# Mutating a nanobody against a phage protein

Target phage protein: MPEQKIVFIQQAPVIRDENGFFQHPDMPDFDEGDGEKCKAWVAEQALEVGMVELEYASDKAVADRYFEAGDPDCSYWEPDRPDGEGWFCLAIHDTDDGPVCWWARRVVTP

Starting nanobody: EVQLVESGGGLVQTGDSLRLSCAASGSTSPFFQMAWFRQAPGKQRELVARVTLGGTTDYADFAKVRFTISRDTAKQTVYLQMSSLRPEDTAVYYCAVYDFRRKYWGQGTQVTVSS

Predicted starting complex, target first:
């Protein structure tokens, strides 16, 4: 049988739409009930995931602006990157509590 | 169905230490991220610290030196070790856990630091 090569997701240009949302083109579409599938995919990809929220942005003026405006535009938000090297953006998407940014990096296995 | 049980709050003196604990249940696999937040009277809730499943920690500036977040993944528990407490640390401290598309909050535990 031919050897299967796992295709690992890589950093892509973060091209945000008019509201500042982004989805990495190689991230699978996960539905509301797909939490376990998402966790399995993250593990298969050897990724560590970190999440940051606009509501708790280190620049408080960004959060104040977003919630005072009352519209979905978060294009001015520069999501805080988690500590350490190698983080790339997987998604910036809306939630009931405001925008969230998913960061990922490759876990190096010894 | 995800349930969070917080403990460890109380009334302490300036300079004291406290360790907060938050045990999570109701998930079949580890949460992507766990965090502590706090809300002082009349203020907006703010991030204290967060920790990923891989062990990466991030701290608010006020917490970087004096507070340590950690997790015990087998127990689904997150901790906040607070030292050199000051009156401005007085707040309700909330734990949060992150699963896919959902964040769950604890009920909060009061920390009061007297002069």
């Amino acid at each position: 049988m031919p050897e299967q090569k796992i295709v690992f997701i890589q950093q892509a240009p973060v091209i945000r739409d008019e509201n500042g949302f982004f989805q990495h083109p190689d991230m699978p579409d996960f539905d509301e009930g797909d939490g376990e599938k998402c966790k399995a995919w993250v593990a298969e990809q050897a990724l560590e995931v970190g999440m940051v929220e606009l509501e708790y942005a280190s620049d408080k003026a960004v959060a104040d602006r977003y919630f005072e405006a009352g519209d979905p535009d978060c294009s001015y938000w520069e999501p805080d990157r988690p500590d350490g090297e190698g983080w790339f953006c997987l998604a910036i998407h809306d939630t009931d509590d405001g925008p969230v940014c998913w960061w990922a990096r490759r876990v190096v296995t010894p | 169905e995800v349930q969070l049980v917080e403990s460890g709050g109380g009334l302490v003196q300036t300079g004291d230490s406290l360790r907060l604990s938050c045990a999570a249940s109701g998930s079949t696999s580890p949460f992507f991220q766990m965090a502590w937040f706090r809300q002082a009277p009349g203020k907006q809730r703010e991030l204290v610290a967060r920790v990923t499943l891989g062990g990466t920690t991030d701290y608010a500036d006020f917490a970087k030196v004096r507070f340590t977040i950690s997790r015990d993944t087998a127990k689904q528990t997150v901790y906040l070790q607070m030292s050199s407490l000051r009156p401005e640390d007085t707040a309700v401290y909330y734990c949060a856990v992150y699963d896919f598309r959902r964040k769950y909050w604890g009920q909060g535990t009061q920390v009061t630091v007297s002069s």

The site was a largely acidic surface spanning the target's G35–V42 helix, its E48–E53 strand and nearby loops. The binder's CDR1 lay against the helix, CDR2 near the strand, and CDR3 reached both.

Every structure and outcome here was computed, not measured. Numbering is sequential along each chain, not an antibody scheme. Each round mutated the best binder so far, called the reference, and was compared with it.

## 1. Position 54

Per the model, G to I at position 54 probably left recognition intact. This CDR2 residue went from grazing target E48 to resting against E48 and V107. Binder T56 lost its packing on target D83 and W87, perhaps cancelling the gain. The reference stood.

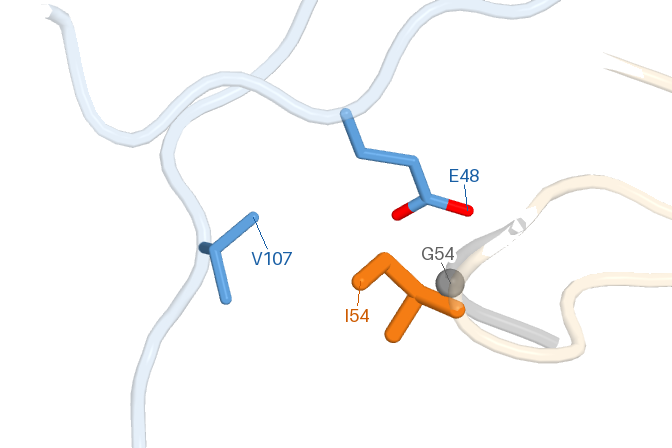
G to I at 54 beside target E48 and V107, with the old side chain gray, the new one orange and target residues blue. Only one of the repeated predictions is pictured each time, with dashes for its possible hydrogen bonds; the text goes by what most predictions agree on, which may be fewer bonds.

## 2. Position 99

D to E at position 99 was predicted to bind better. This CDR3 residue kept its salt bridge to target K39 and now also packed against it, suggesting that the extra methylene gave a more comfortable reach. E99 was carried forward.

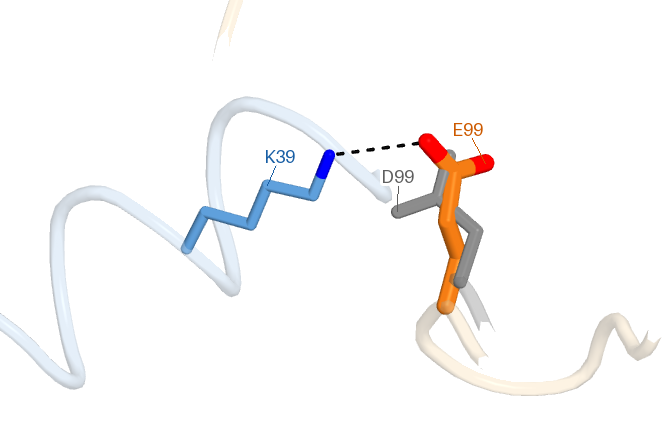
D to E at 99, with target K39.

## 3. Positions 50 and 54

R to Y at position 50, with G to I at position 54, was computed to be strongly unfavorable. In CDR2, R50 had leaned on target V52, which tyrosine hardly reached, while I54 met target E48. Since I54 had been neutral earlier, the likelier cause was losing a flexible, positive side chain facing an acidic surface. Neither was kept.

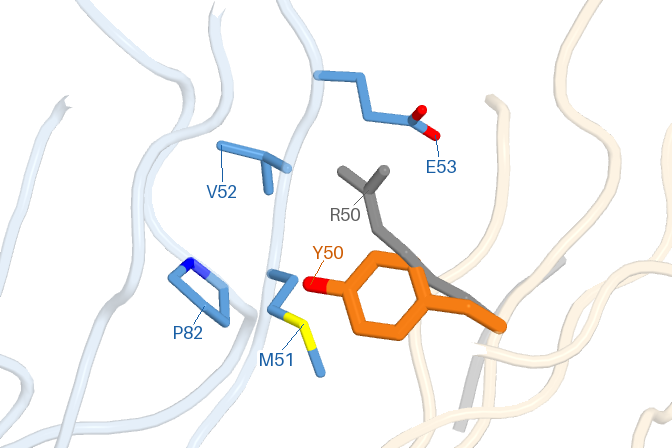
R to Y at 50, with target M51, V52, E53 and P82.

## 4. Positions 52 and 98

The modelled effect of T to W at position 52, with Y to E at position 98, was neutral. In CDR2, tryptophan gave up threonine's hydrogen bond to target E48, but covered G50–V52 and P82 and bonded to the M51 backbone. In CDR3, glutamate replaced tyrosine's packing and hydrogen bond at target E53 with a nearby like charge. Gains and losses may have balanced, and the reference stood.

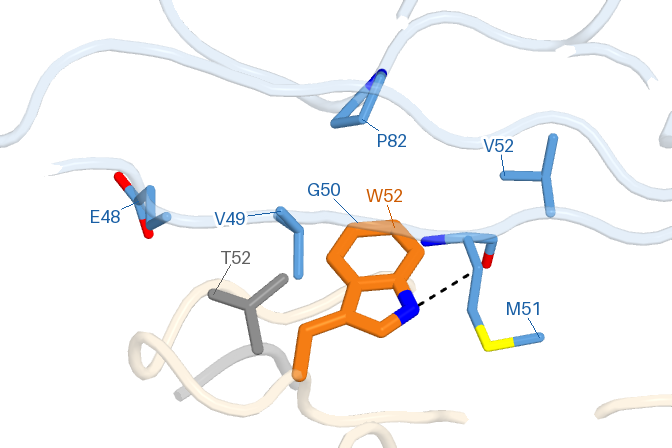
T to W at 52, with target E48–V52 and P82.

## 5. Position 32

F to L at position 32 probably enhanced recognition, according to the model. Leucine stayed against target K39, V42, V49 and W102 but left C38 and M51. Binder S27 and T28 gained hydrogen bonds to target E36, so the smaller hydrophobe may have let CDR1 settle against the helix. L32 was carried forward.

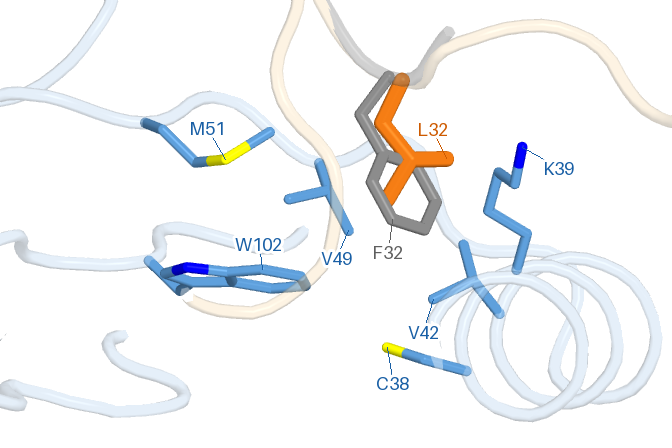
F to L at 32, with target C38, K39, V42, V49, M51 and W102.

## 6. Positions 54 and 100

G to R at position 54, with F to L at position 100, was predicted to match the reference. Arginine packed on target E48 and V107 without forming a salt bridge. In CDR3, leucine traded target M27 and W102 for D34 and G35, retaining F30 and C38. Neither was kept.

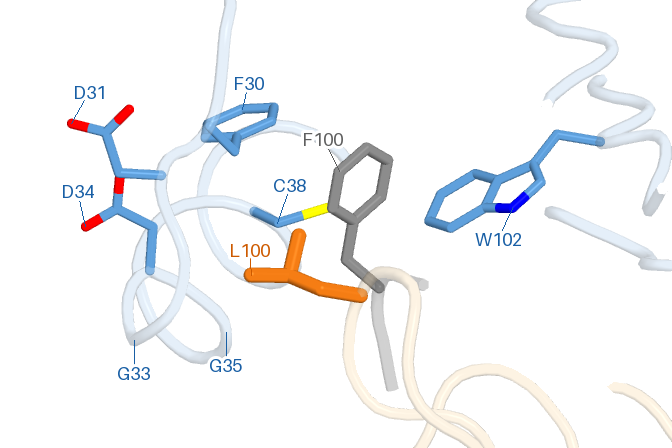
F to L at 100, with target F30, D31, G33–G35, C38 and W102.

## 7. Position 52

T to M at position 52 was computed to be unfavorable. Methionine spread across target E48–G50, P82 and W87 but lost the hydrogen bond to E48. Unlike tryptophan earlier, it made no replacement bond, which may explain the cost. T52 stayed.

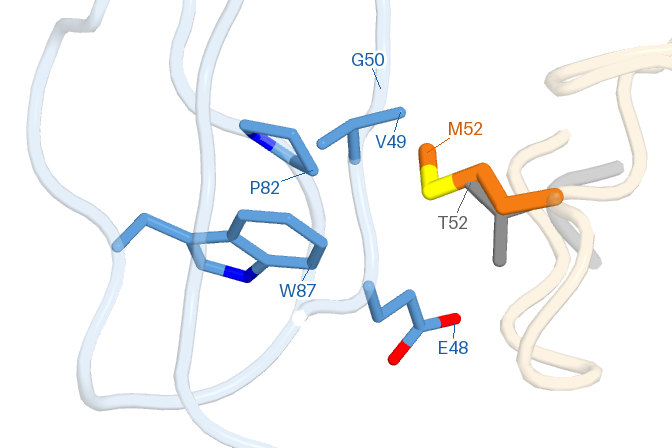
T to M at 52, with target E48–G50, P82 and W87.

## 8. Position 101

The modelled effect of R to G at position 101 was neutral. This CDR3 arginine had rested on target E32 and H93, whereas glycine only brushed E32. Those contacts apparently contributed little. The reference stood.

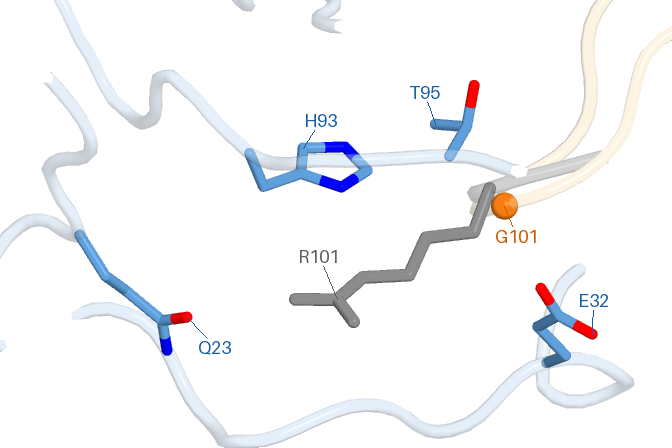
R to G at 101, with target Q23, E32, H93 and T95.

## 9. Position 100

Per the model, F to L at position 100 alone probably preserved recognition. Leucine again left target M27 and W102, touching F30, D34 and C38, while binder R50 gained a salt bridge to target E53. An aromatic ring seemed optional here. The reference was unchanged.

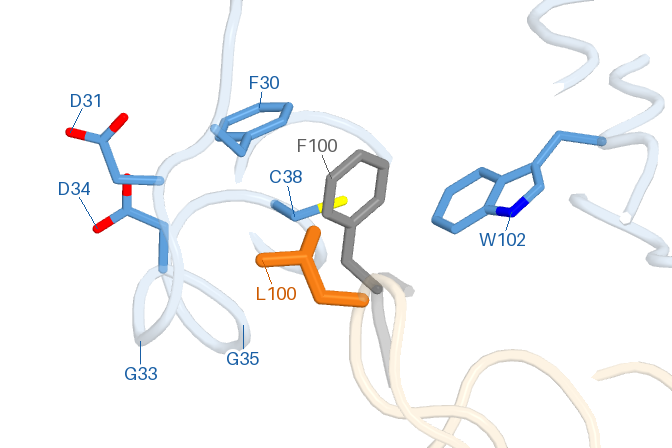
F to L at 100, with target F30, D31, G33–G35, C38 and W102.

## 10. Position 100

F to H at position 100 was predicted to bind far worse. Histidine still packed on target F30, C38 and W102 and bonded to the F30 backbone, though it lost M27. Leucine had lost M27 harmlessly, so the likelier problem was a polar ring in a hydrophobic patch. It was discarded.

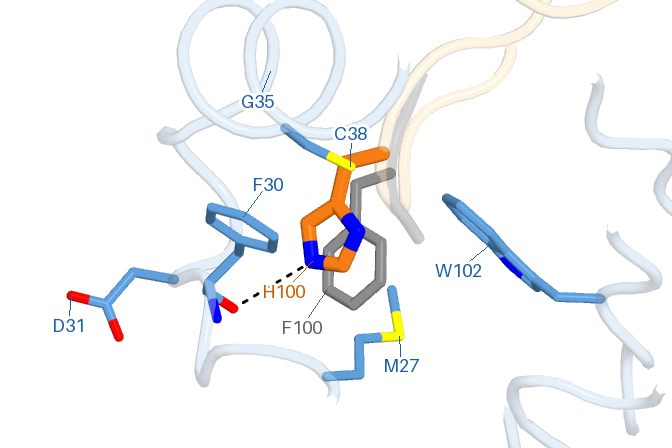
F to H at 100, with target M27, F30, D31, G35, C38 and W102.

## 11. Positions 27 and 31

S to D at position 27, with F to L at position 31, was computed to be strongly unfavorable. In CDR1, S27 had hydrogen-bonded to target E36 and K39; aspartate instead put a negative charge beside E36. Residue 31 only skimmed K39 in either form. Repulsion was a plausible cause, although neither mutation was tested alone. Both were dropped.

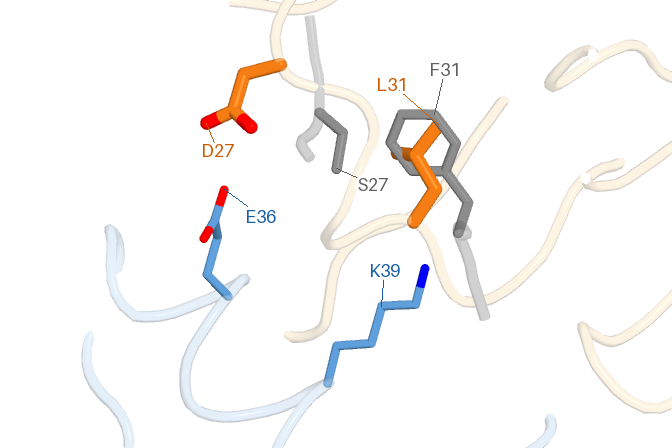
S to D at 27 and F to L at 31, with target E36 and K39.

## 12. Position 29

The modelled effect of S to A at position 29 was neutral. Alanine lost serine's side-chain hydrogen bonds to target E36 and K39, but packed on K39 and bonded to E36 through its backbone. This CDR1 hydroxyl appeared dispensable. The reference stood.

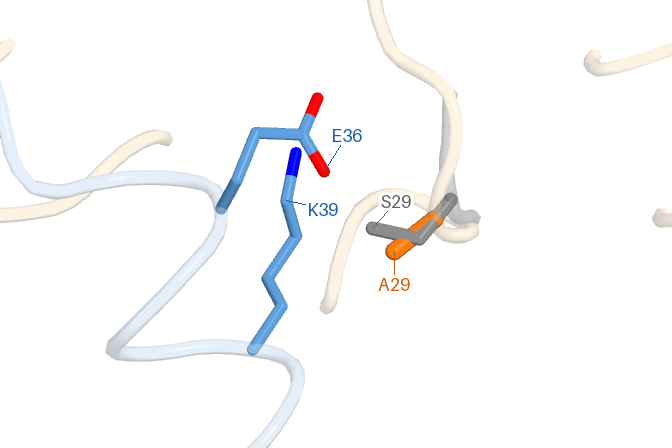
S to A at 29, with target E36 and K39.

## 13. Position 100

Per the model, F to W at position 100 probably left recognition intact. Tryptophan retained target M27, F30, C38 and W102 and added a hydrogen bond to the F30 backbone. The patch seemed to accept a larger hydrophobe without rewarding it. The reference was unchanged.

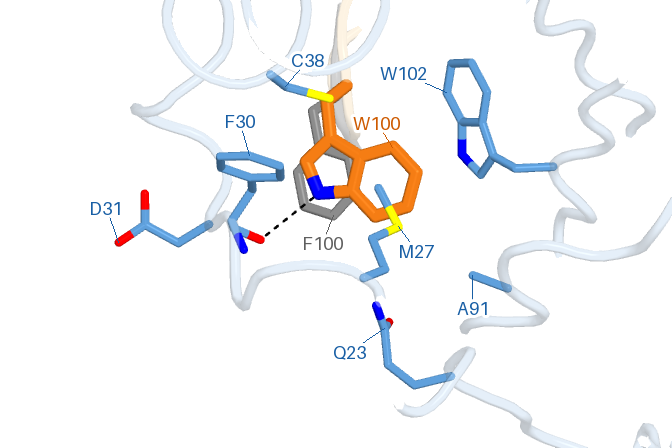
F to W at 100, with target Q23, M27, F30, D31, C38, A91 and W102.

## 14. Positions 100 and 101

F to L at position 100, with R to G at position 101, was predicted to bind better. Leucine moved off target M27, F30 and W102 to sit against D34, G35 and C38, and glycine shed arginine's packing on E32 and H93. Binder R102 gained contact with target T95, and binder R50 paired with target E53. Each mutation alone had been neutral, so glycine's flexibility may have let CDR3 reseat around the leucine. Both were carried forward.

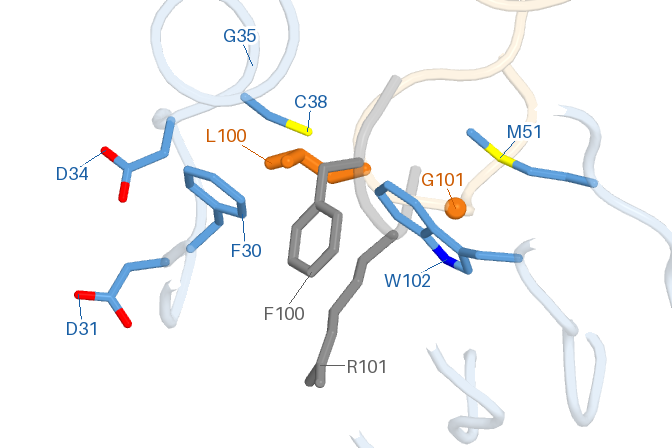
F to L at 100 and R to G at 101, with target F30, D31, D34, G35, C38, M51 and W102.

## 15. Position 28

T to R at position 28 was computed to be neutral. This CDR1 residue kept its backbone hydrogen bond to target E36 and exchanged its side-chain bond for packing. No salt bridge formed, perhaps explaining why the charge brought no benefit. The reference stood.

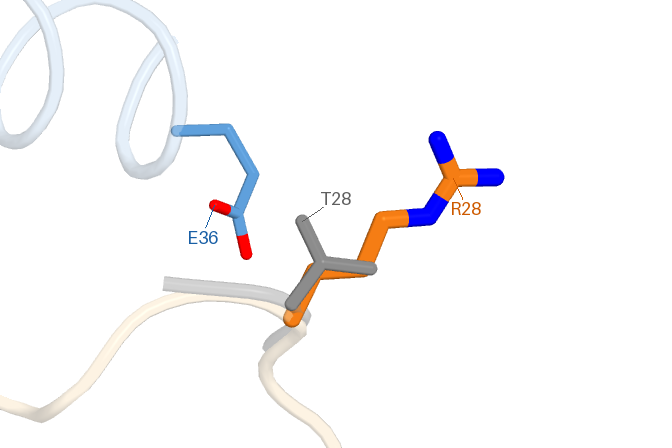
T to R at 28, with target E36.

## 16. Positions 99 and 100

The modelled effect of E to K at position 99, with L to Y at position 100, was severely detrimental. The model could not place this binder reliably, so its contacts were unknown. Reversing the charge that had paired with target K39 was a plausible cause, but tyrosine's share could not be separated. Both were dropped.

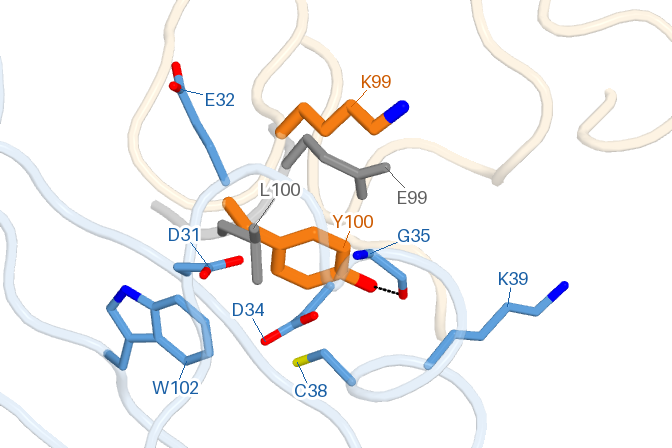
E to K at 99 and L to Y at 100, with target D31, E32, D34, G35, C38, K39 and W102.

## What this target wants from a binder

The best design came from round 14 and carried L32, E99, L100 and G101. It was predicted to bind far better than the start, with a confidently modelled interface.

Final nanobody: EVQLVESGGGLVQTGDSLRLSCAASGSTSPFLQMAWFRQAPGKQRELVARVTLGGTTDYADFAKVRFTISRDTAKQTVYLQMSSLRPEDTAVYYCAVYELGRKYWGQGTQVTVSS

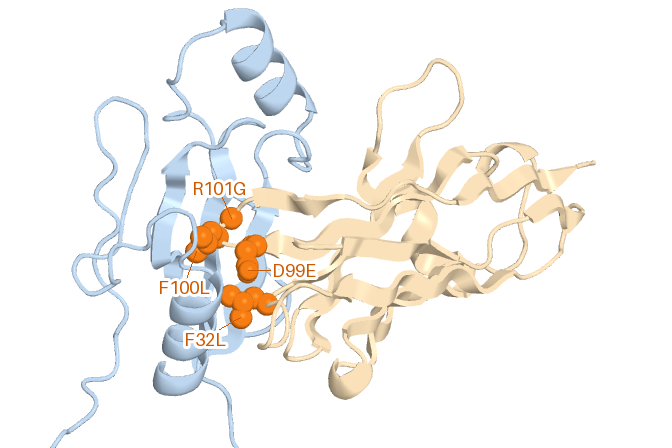
The final complex, target pale blue and binder pale orange, with side chains that differ from the start as orange spheres.

At the helix, the predictions favored glutamate at binder position 99 to pair with target K39, leucine at 32 against target V42 and V49, and a hydrophobe at 100 beside target C38, best as leucine followed by glycine. Binder residues 27–29 hydrogen-bonded to target E36, with some freedom at 28 and 29.

Along the strand, the favored design kept binder T52 and T56 bonded to target E48, Q33 bonded to the target M51 backbone, and R50, Y98 and K103 around target E53. Binder R102 paired with target D96, and framework F37 and L47 rested on target Y56. Many of these positions were never varied, and added bulk at 54 brought no predicted gain.

The predictions argued against histidine at 100 and methionine at 52. Less certainly, because they came in pairs of mutations, they also disfavored tyrosine at 50, an acid at 27 and a positive charge at 99.